# Editing a nanobody against ribosomal protein bS6

The target is small ribosomal subunit protein bS6 from Chloroflexota: MDQIRKYELVMAITPMSNEDEINSVLEKIESYINKNGGELTERDNWGIKRLSYPIQKSNEGNYVRTLFSLQASAVKELEVMLNLTEEVLLHMVSKV

The starting nanobody, numbered sequentially along its chain: EVQLVESGGGLVQAGGSLRLSCVASGIPISKKAMAWYRQPPGNERDWVATIFRERTKYADSVKGRFTVSRDNAKNTLYLQMNSLEPEDTATYYCWDFKHRIWGQGTLVTVSS

Predicted structure:
């Protein structure tokens, strides 16, 4: 039986995205979580930060942290969706 | 399998122009966040310009002189460089943010 577990998603959205594009990404994630029996519990917009990859001084991202519950089997598909989302430069999903 | 190949570099006099190309293979570049960087001799790589969809952003040192663009049909990113200065001398690299890959670079030398 697949269990609901708690996760943290941290993602960097390109600073080149406008507000509508950012909101569309956030809504897509929430919709996916809800559709798959999960629940978004918290969302923090950390704002513009430099990407952790050390090559570029001006390579910033708008970091968003999301706490949510979801079936463990649905997390892999969420990560595939994020990989296909052009606004999302990187993401990390961790169990909490 | 994913490759970026820069070309178009060379020797040019100050005030001149060059157009650099970055041909991508293994991935489509349309809509992607991509950038040009440059590495002056003996220095770190510096950001030059970024393109995402139809939006562009430039380093202050190149604003008004350089233009980034892409041709989706040719899967090619361009950097048009005008009013070149000796300080623009560098190896120029294209960068794919999502796959985090560099091309091999193309050398631009601007003589006075």
């Amino acid at each position: 039986m697949d269990q609901i577990r708690k996760y943290e998603l941290v993602m960097a959205i390109t600073p080149m995205s406008n507000e509508d594009e950012i909101n569309s990404v956030l809504e897509k994630i929430e919709s996916y979580i809800n559709k798959n029996g999960g629940e978004l519990t918290e969302r923090d917009n950390w704002g513009i930060k430099r990407l952790s990859y050390p090559i570029q001084k001006s390579n910033e991202g708008n970091y968003v942290r999301t706490l949510f519950s979801l079936q463990a089997s649905a997390v892999k598909e969420l990560e595939v969706m994020l990989n296909l989302t052009e606004e999302v430069l990187l993401h990390m999903v961790s169990k909490v | 399998e994913v490759q970026l190949v820069e070309s178009g570099g060379g020797l040019v006099q100050a005030g001149g122009s060059l157009r650099l190309s970055c041909v991508a293979s293994g991935i489509p570049i349309s809509k992607k966040a991509m950038a040009w960087y440059r590495q002056p001799p003996g220095n770190e790589r510096d950001w030059v310009a970024t393109i995402f969809r139809e939006r562009t952003k430039y380093a202050d040192s190149v604003k008004g002189r350089f233009t980034v663009s892409r041709d989706n049909a040719k899967n090619t990113l361009y950097l048009q460089m005008n009013s070149l200065e000796p300080e623009d001398t560098a190896t120029y690299y294209c960068w794919d943010f999502k796959h985090r890959i560099w091309g091999q670079g193309t050398l631009v030398t601007v003589s006075s």

All structures and binding effects here are computed estimates, which only experiments could confirm.

## The binder loops around the target's T14 and L89

Trial 1 is F52E + R100Y. The binder's F52, in CDR2, lies against the target's T14, M16, S17, E86 and E87, while R100, in CDR3, only grazes the target's Y53 and L90. Predicted affinity is far lower, and no reliable binding pose emerges. F52E is the likelier cause, since it replaces a well-packed ring with a negative charge beside target glutamates.

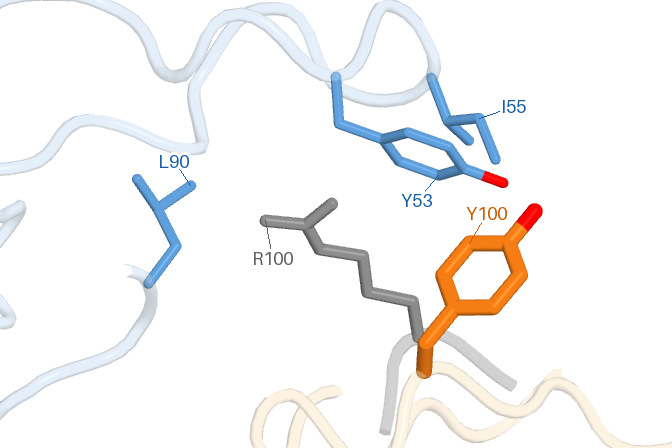
R100Y, overlaid on the earlier design's pose near the target's Y53, I55 and L90, with the old side chain gray, the new one orange and target residues blue. Each close-up shows one of several predicted models, with close polar atoms joined by dashes; the text goes by what most predictions agree on, which may be fewer bonds.

Trial 2 combines R55F + F97L. In CDR2, R55 hydrogen bonds to the target's M16 backbone and forms a salt bridge with its E21. In CDR3, F97 rests on the target's N59 and L89. The pair gives much lower predicted affinity and no dependable pose. Phenylalanine can make neither of R55's polar contacts, which may be explanation enough.

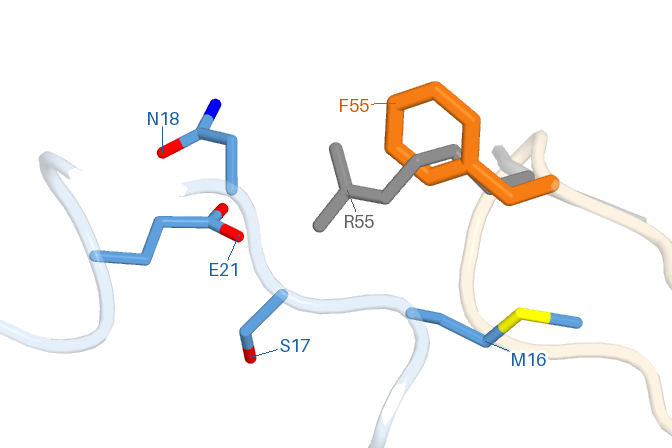
R55F beside the target's M16, S17, N18 and E21.

Trial 3, F97Q + R100M, replaces the ring on the target's N59 and L89 and the arginine at the fringe of its Y53 and L90. Predicted affinity is about unchanged, so the starting design stays. Q97 just brushes the target's T14 and L89, M100 packs against its Y53, and the binder's T50 picks up the target's M16. Either the ring at 97 matters little or the new packing offsets its loss.

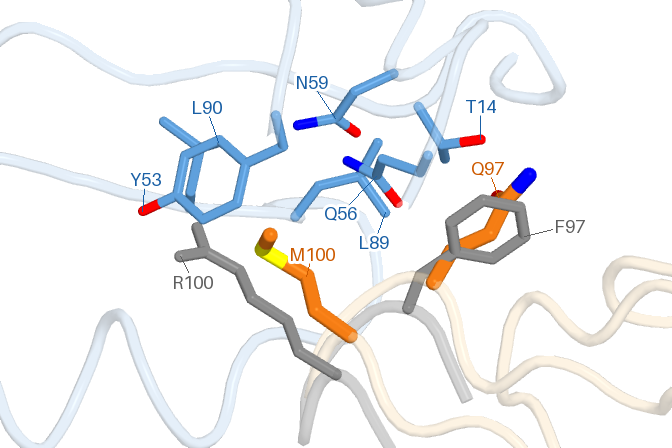
F97Q + R100M among the target's T14, Y53, N59, L89 and L90.

Trial 4 makes A33V + F97V. A33, in CDR1, hardly reaches the target's L89, while F97 contacts both that leucine and the target's N59. Predicted affinity is higher, and this becomes the best design so far. V33 packs against the target's T14 and V97 keeps L89. The binder's T50 gains the target's M16, and K98 gains the target's E86 as F52 loses it. Compact hydrophobic side chains plausibly fit this surface well, though neither valine can be credited alone.

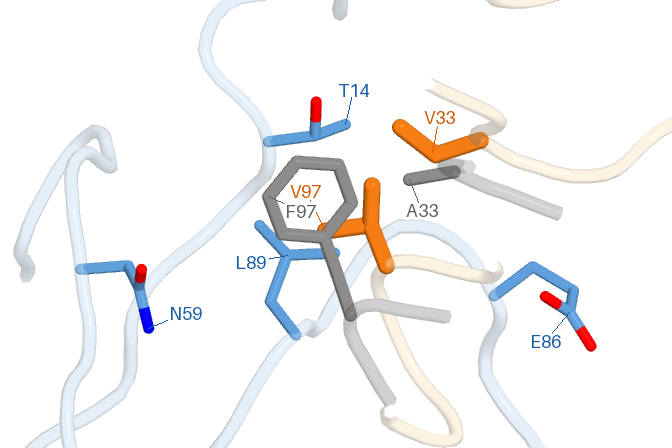
A33V + F97V near the target's T14, N59, E86 and L89.

## CDR2 and the target's M16 and E21

Trial 5 applies K57R + R100S to the design with both valines. The binder's K57 leans on the target's M16, and R100 now sits near a like charge, the target's own K57. There is no real change in predicted affinity, and neither edit is kept. R57 still lies on M16, S100 skims the target's I55, and the binder's K32 and V33 add contacts with the target's E86. Removing the charge at 100 brings no evident gain, perhaps because the position is peripheral.

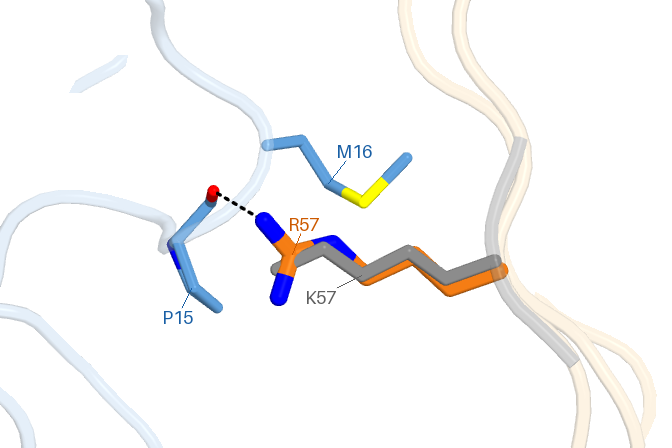
K57R next to the target's P15 and M16.

In trial 6, T50I + R55T, both old residues engage the target's M16: T50 by packing, and R55 through the backbone while also pairing with the target's E21. Predicted affinity comes out lower. I50 and T55 both pack against M16, but R55's hydrogen bond and salt bridge are gone. The binder's K98 also loses the target's N83 and L89, although K32 and V33 gain on the target's E86. Packing seems a poor substitute for the arginine's polar contacts.

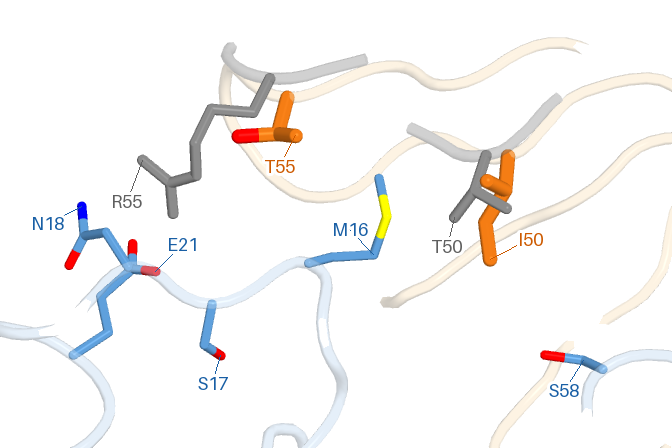
T50I + R55T with the target's M16, S17, N18, E21 and S58.

Trial 7 is K32Y + R55L. K32, in CDR1, has a salt bridge to the target's E86, and R55 holds the target's E21 and M16 backbone. The result is far lower predicted affinity, with no trustworthy pose. Each edit takes a positive partner away from a target glutamate, so either could contribute.

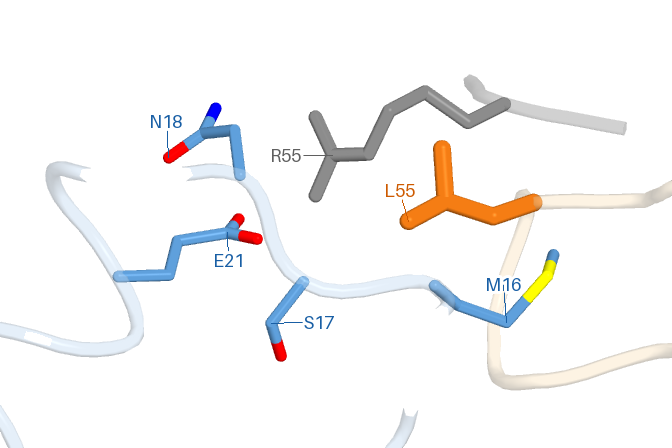
R55L facing the target's M16, S17, N18 and E21.

Trial 8 brings F52L + R53I to CDR2. F52 covers the target's T14, M16 and E87, while R53 forms salt bridges with its E21 and E87. Predicted affinity is again much lower, and the model cannot place the binder with confidence. Leucine offers less flat surface than phenylalanine and isoleucine cannot pair with an acid, so both packing and charge pairing probably suffer.

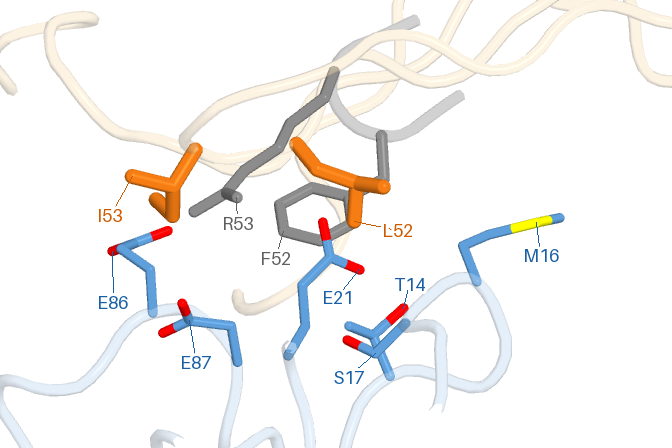
F52L + R53I near the target's T14, M16, E21, E86 and E87.

Trial 9 makes R55F alone, replacing the arginine that links the target's M16 backbone and E21. Predicted affinity is far lower, without a credible pose. This edit is therefore sufficient for a loss as large as that in trial 2. The likely reason is that a bulky, nonpolar ring offers nothing to a backbone carbonyl or a carboxylate.

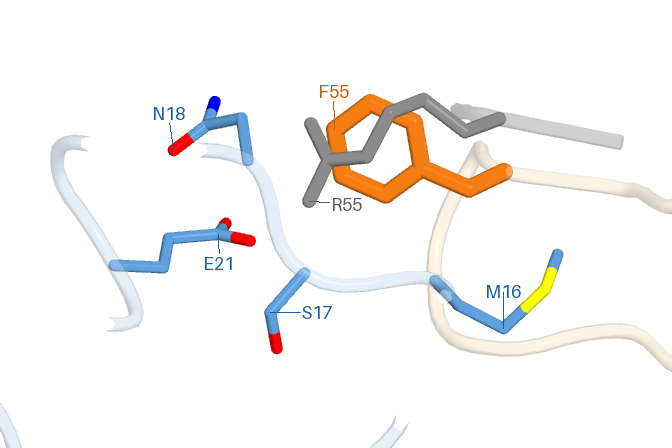
R55F against the target's M16, S17, N18 and E21.

## CDR2, CDR3 and the target's 82 to 89 stretch

Trial 10 pairs R53K + K98P. R53 bridges the target's E21 and E87. K98, in CDR3, hydrogen bonds to the backbone of the target's L82, N83, T85 and V88 and lies against its E86 and L89. Much lower predicted affinity follows, and no pose is convincing. K98 appears to cap the carbonyls at the end of a target helix, which proline cannot do. Lysine at 53 keeps the charge but may not span the acids as arginine does.

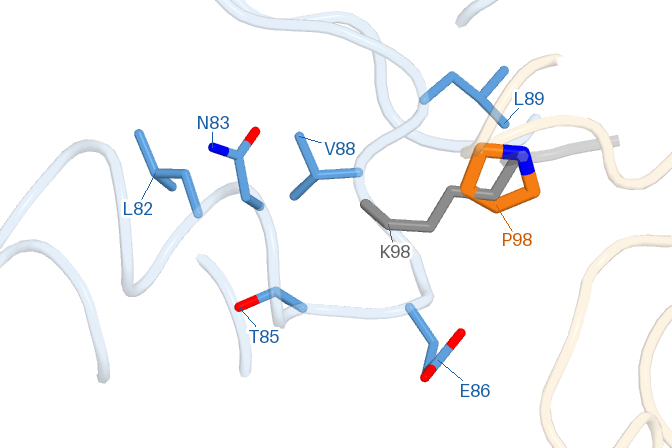
K98P beside the target's L82, N83, T85, E86, V88 and L89.

Trial 11, T50L + F52S, changes the threonine on the target's M16 and the ring over its T14, M16 and E87. Predicted affinity is far lower and the pose is uncertain. Serine gives up most of the ring's packing surface, and leucine may fit poorly at 50, but their effects cannot be separated.

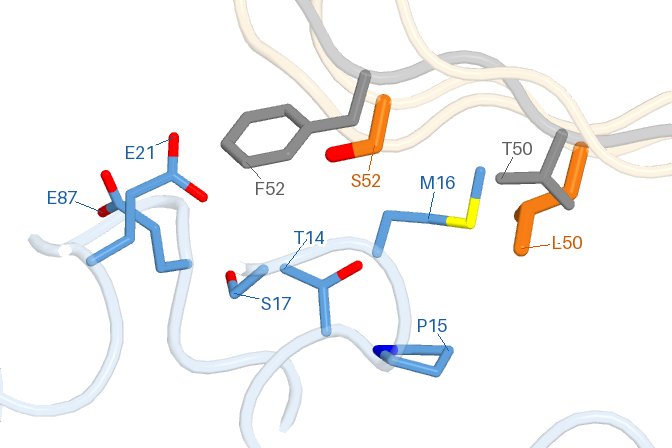
T50L + F52S around the target's T14, P15, M16 and E87.

Trial 12 is V33I + F52G. V33 contacts the target's T14, which F52 also covers along with M16 and E87. This variant has lower predicted affinity, though it keeps a pose. I33 packs against the target's T14 and E86 and makes a backbone hydrogen bond to E86, which the binder's K32 also gains packing with. G52 scarcely reaches the target's M16, R53 loses its salt bridge to the target's E21, and V97 and K98 come off its L89. The larger residue at 33 may partly make up for the missing ring, which could explain why this variant fares better than the earlier ones at 52.

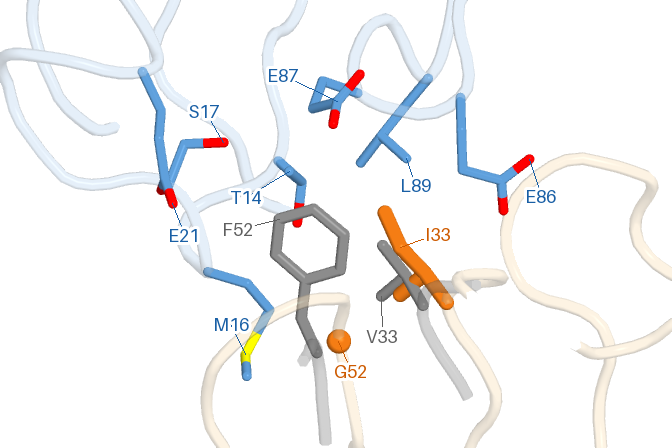
V33I + F52G with the target's T14, M16, E21, E86, E87 and L89.

Trial 13 makes K98R + R100Y. K98 holds the target's backbone at L82, N83, T85 and V88, and R100 is close to the target's K57. Predicted affinity is much lower, with no well-defined pose. Arginine preserves the charge at 98, but its broad, flat tip may not fit where lysine's compact amino group sits among the carbonyls.

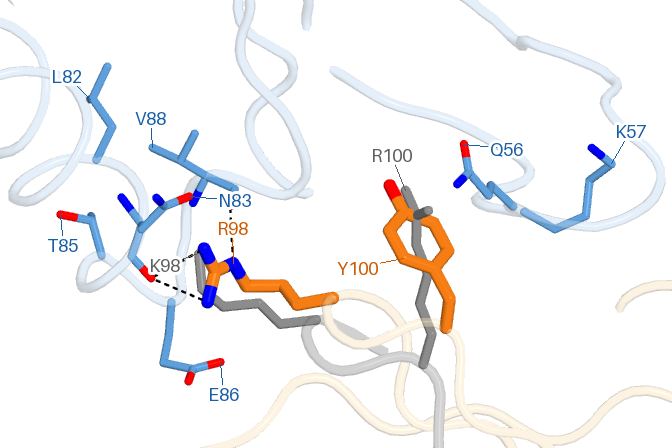
K98R + R100Y near the target's K57, L82, N83, T85 and V88.

Trial 14, R55H + R100Y, swaps the arginine on the target's M16 backbone and E21 and the arginine near its K57. Predicted affinity is lower. H55 packs against M16 and hydrogen bonds to E21, probably a weaker link than the salt bridge. The binder's E54 now lies near E21, a like charge, and K98 adds packing on the target's V88. Y100 makes no consistent contact, yet a pose survives, which points toward F52E and K98R as the main problems in trials 1 and 13.

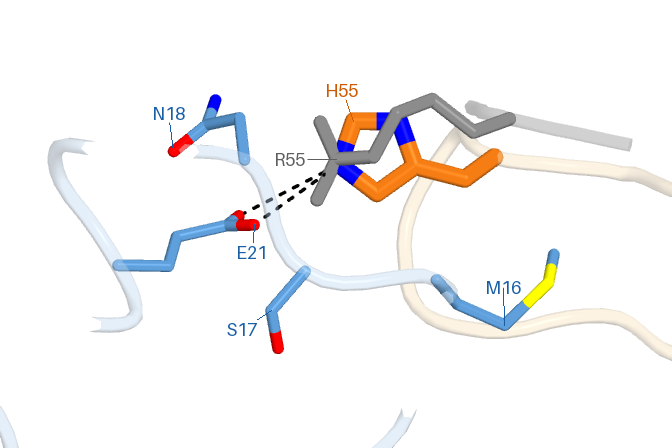
R55H beside the target's M16, S17, N18 and E21.

## Around the target's E86, M16 and L89

Trial 15 combines K57R + H99R. The binder's K57 rests on the target's M16, and H99, in CDR3, only just meets the target's E86. With higher predicted affinity, this becomes the best design so far, and both edits carry forward. R57 keeps the M16 contact and R99 forms a salt bridge with E86. That new charge pair is the likelier source of the gain, since K57R brought no net benefit alongside R100S, but H99R is not tested alone.

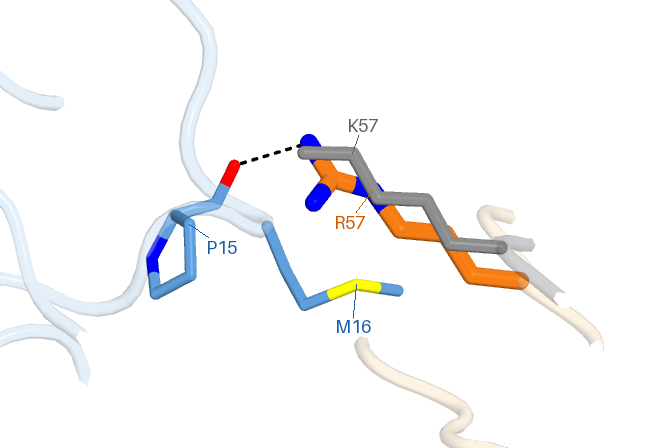
K57R alongside the target's P15 and M16.

Trial 16 is K31E, in CDR1, where the lysine makes only glancing contact with the target's E86. Predicted affinity is higher, so the edit joins the best design so far. E31 is just as marginal a contact. The binder's V33 gains packing and a backbone hydrogen bond with E86, while D96 comes near that same acid. The contacts at 31 do not explain the gain, though a small shift of the loop might.

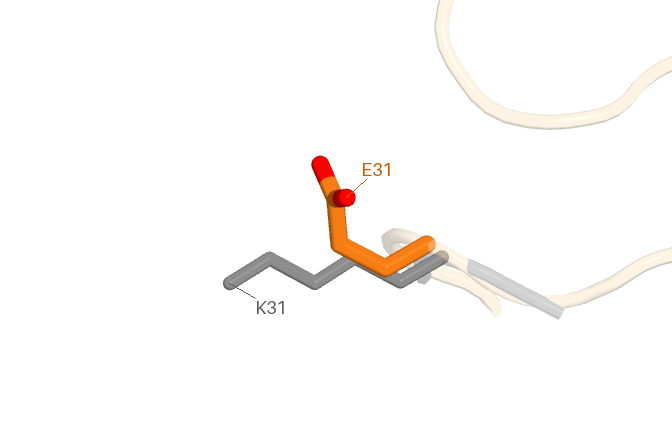
K31E, with no target residue close enough to be drawn.

Trial 17 tries R57W + K98G. R57 lies on the target's M16, while K98 bonds to the backbone of its L82, T85 and V88 and packs against N83, E86 and L89. Predicted affinity is far lower, and no reliable pose remains. Glycine removes all of K98's side-chain contacts, the most obvious cause, although tryptophan could also crowd M16.

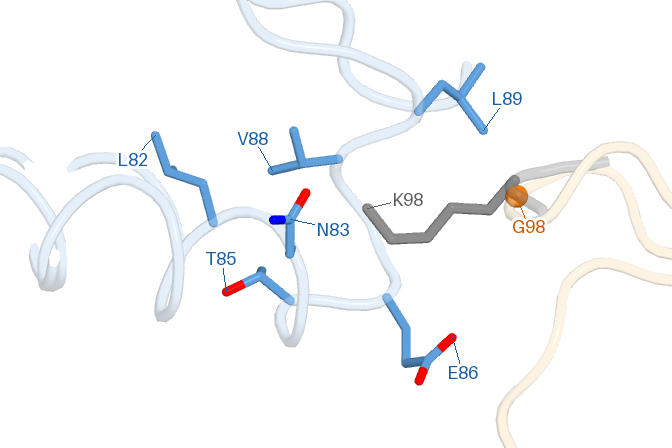
K98G near the target's L82, N83, T85, E86, V88 and L89.

Trial 18, T50S + R55S, shortens the threonine on the target's M16 and the arginine joining that residue's backbone to the target's E21. Predicted affinity ends up lower. Both serines contact M16, and S55 even keeps a backbone hydrogen bond, but the salt bridge is lost and the binder's K98 leaves the target's L89. This suggests that the hydrogen bond at 55 is not enough without the charge.

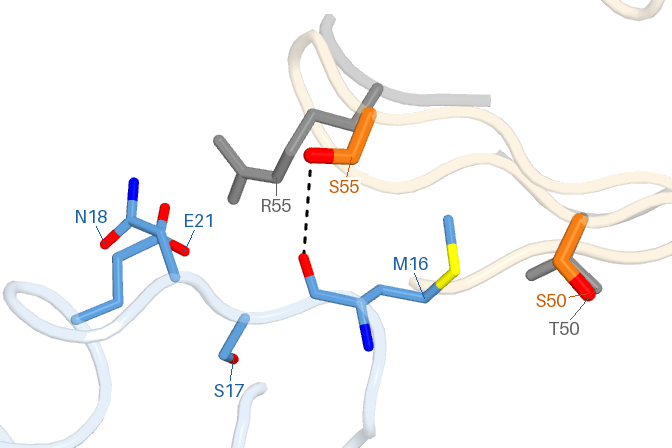
T50S + R55S by the target's M16, S17, N18 and E21.

Trial 19 makes W95Y + V97I in CDR3. W95 has no consistent target contact by now, and V97 sits on the target's L89. Predicted affinity stays about level, and the edits are not kept. Y95 grazes the target's S58, I97 keeps L89, and the binder's R55 adds packing with the target's N18. Both swaps are conservative and seem to leave the main contacts intact.

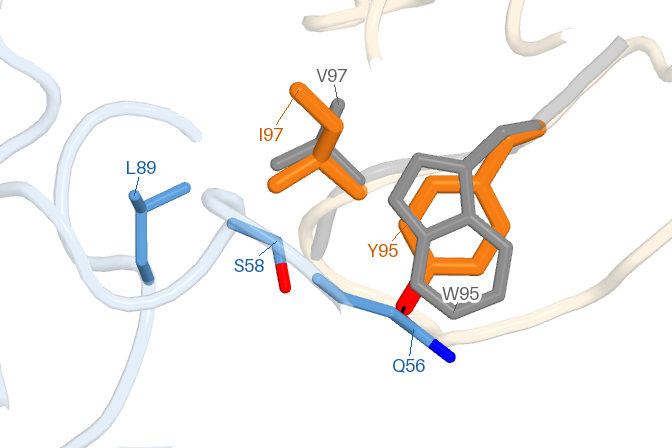
W95Y + V97I near the target's Q56, S58 and L89.

## What the target wants from a binder

The best design overall comes from trial 16 and carries K31E + A33V + K57R + F97V + H99R. Its predicted affinity is far higher than the starting design's, with moderate confidence in the modelled interface.

The final sequence: EVQLVESGGGLVQAGGSLRLSCVASGIPISEKVMAWYRQPPGNERDWVATIFRERTRYADSVKGRFTVSRDNAKNTLYLQMNSLEPEDTATYYCWDVKRRIWGQGTLVTVSS

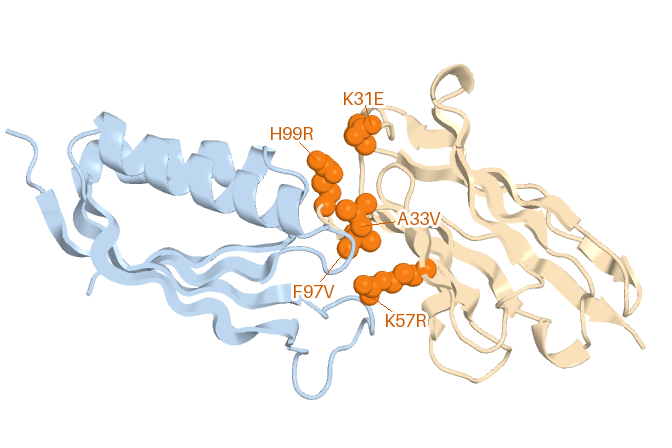
The whole final complex, with the target pale blue, the binder pale orange and the side chains that differ from the start as orange spheres.

The predictions favor positive side chains that reach the target's acids: R53 for E21 and E87, R55 for E21 and the M16 backbone, and R99 for E86. They also favor lysine at 98, against the backbone of the target's L82, T85 and V88. The evidence is most direct for R55, since the other positions change only in paired edits.

For packing, the predictions favor F52 over the target's T14, M16 and E87, with T50 and arginine or lysine at 57 also on M16. Valine at 33 suits the target's T14 and E86, and valine or isoleucine at 97 suits its L89. Glutamate is preferred to lysine at 31 for unclear reasons, while 95 and 100 look fairly tolerant.

The edits to avoid, by these predictions, are those that shrink F52 or make it acidic, put hydrophobic residues at 53 or 55, or replace K98, even with arginine. Small or polar residues at 55 appear less costly than leucine or phenylalanine, but no variant carrying one matches the predicted affinity with arginine.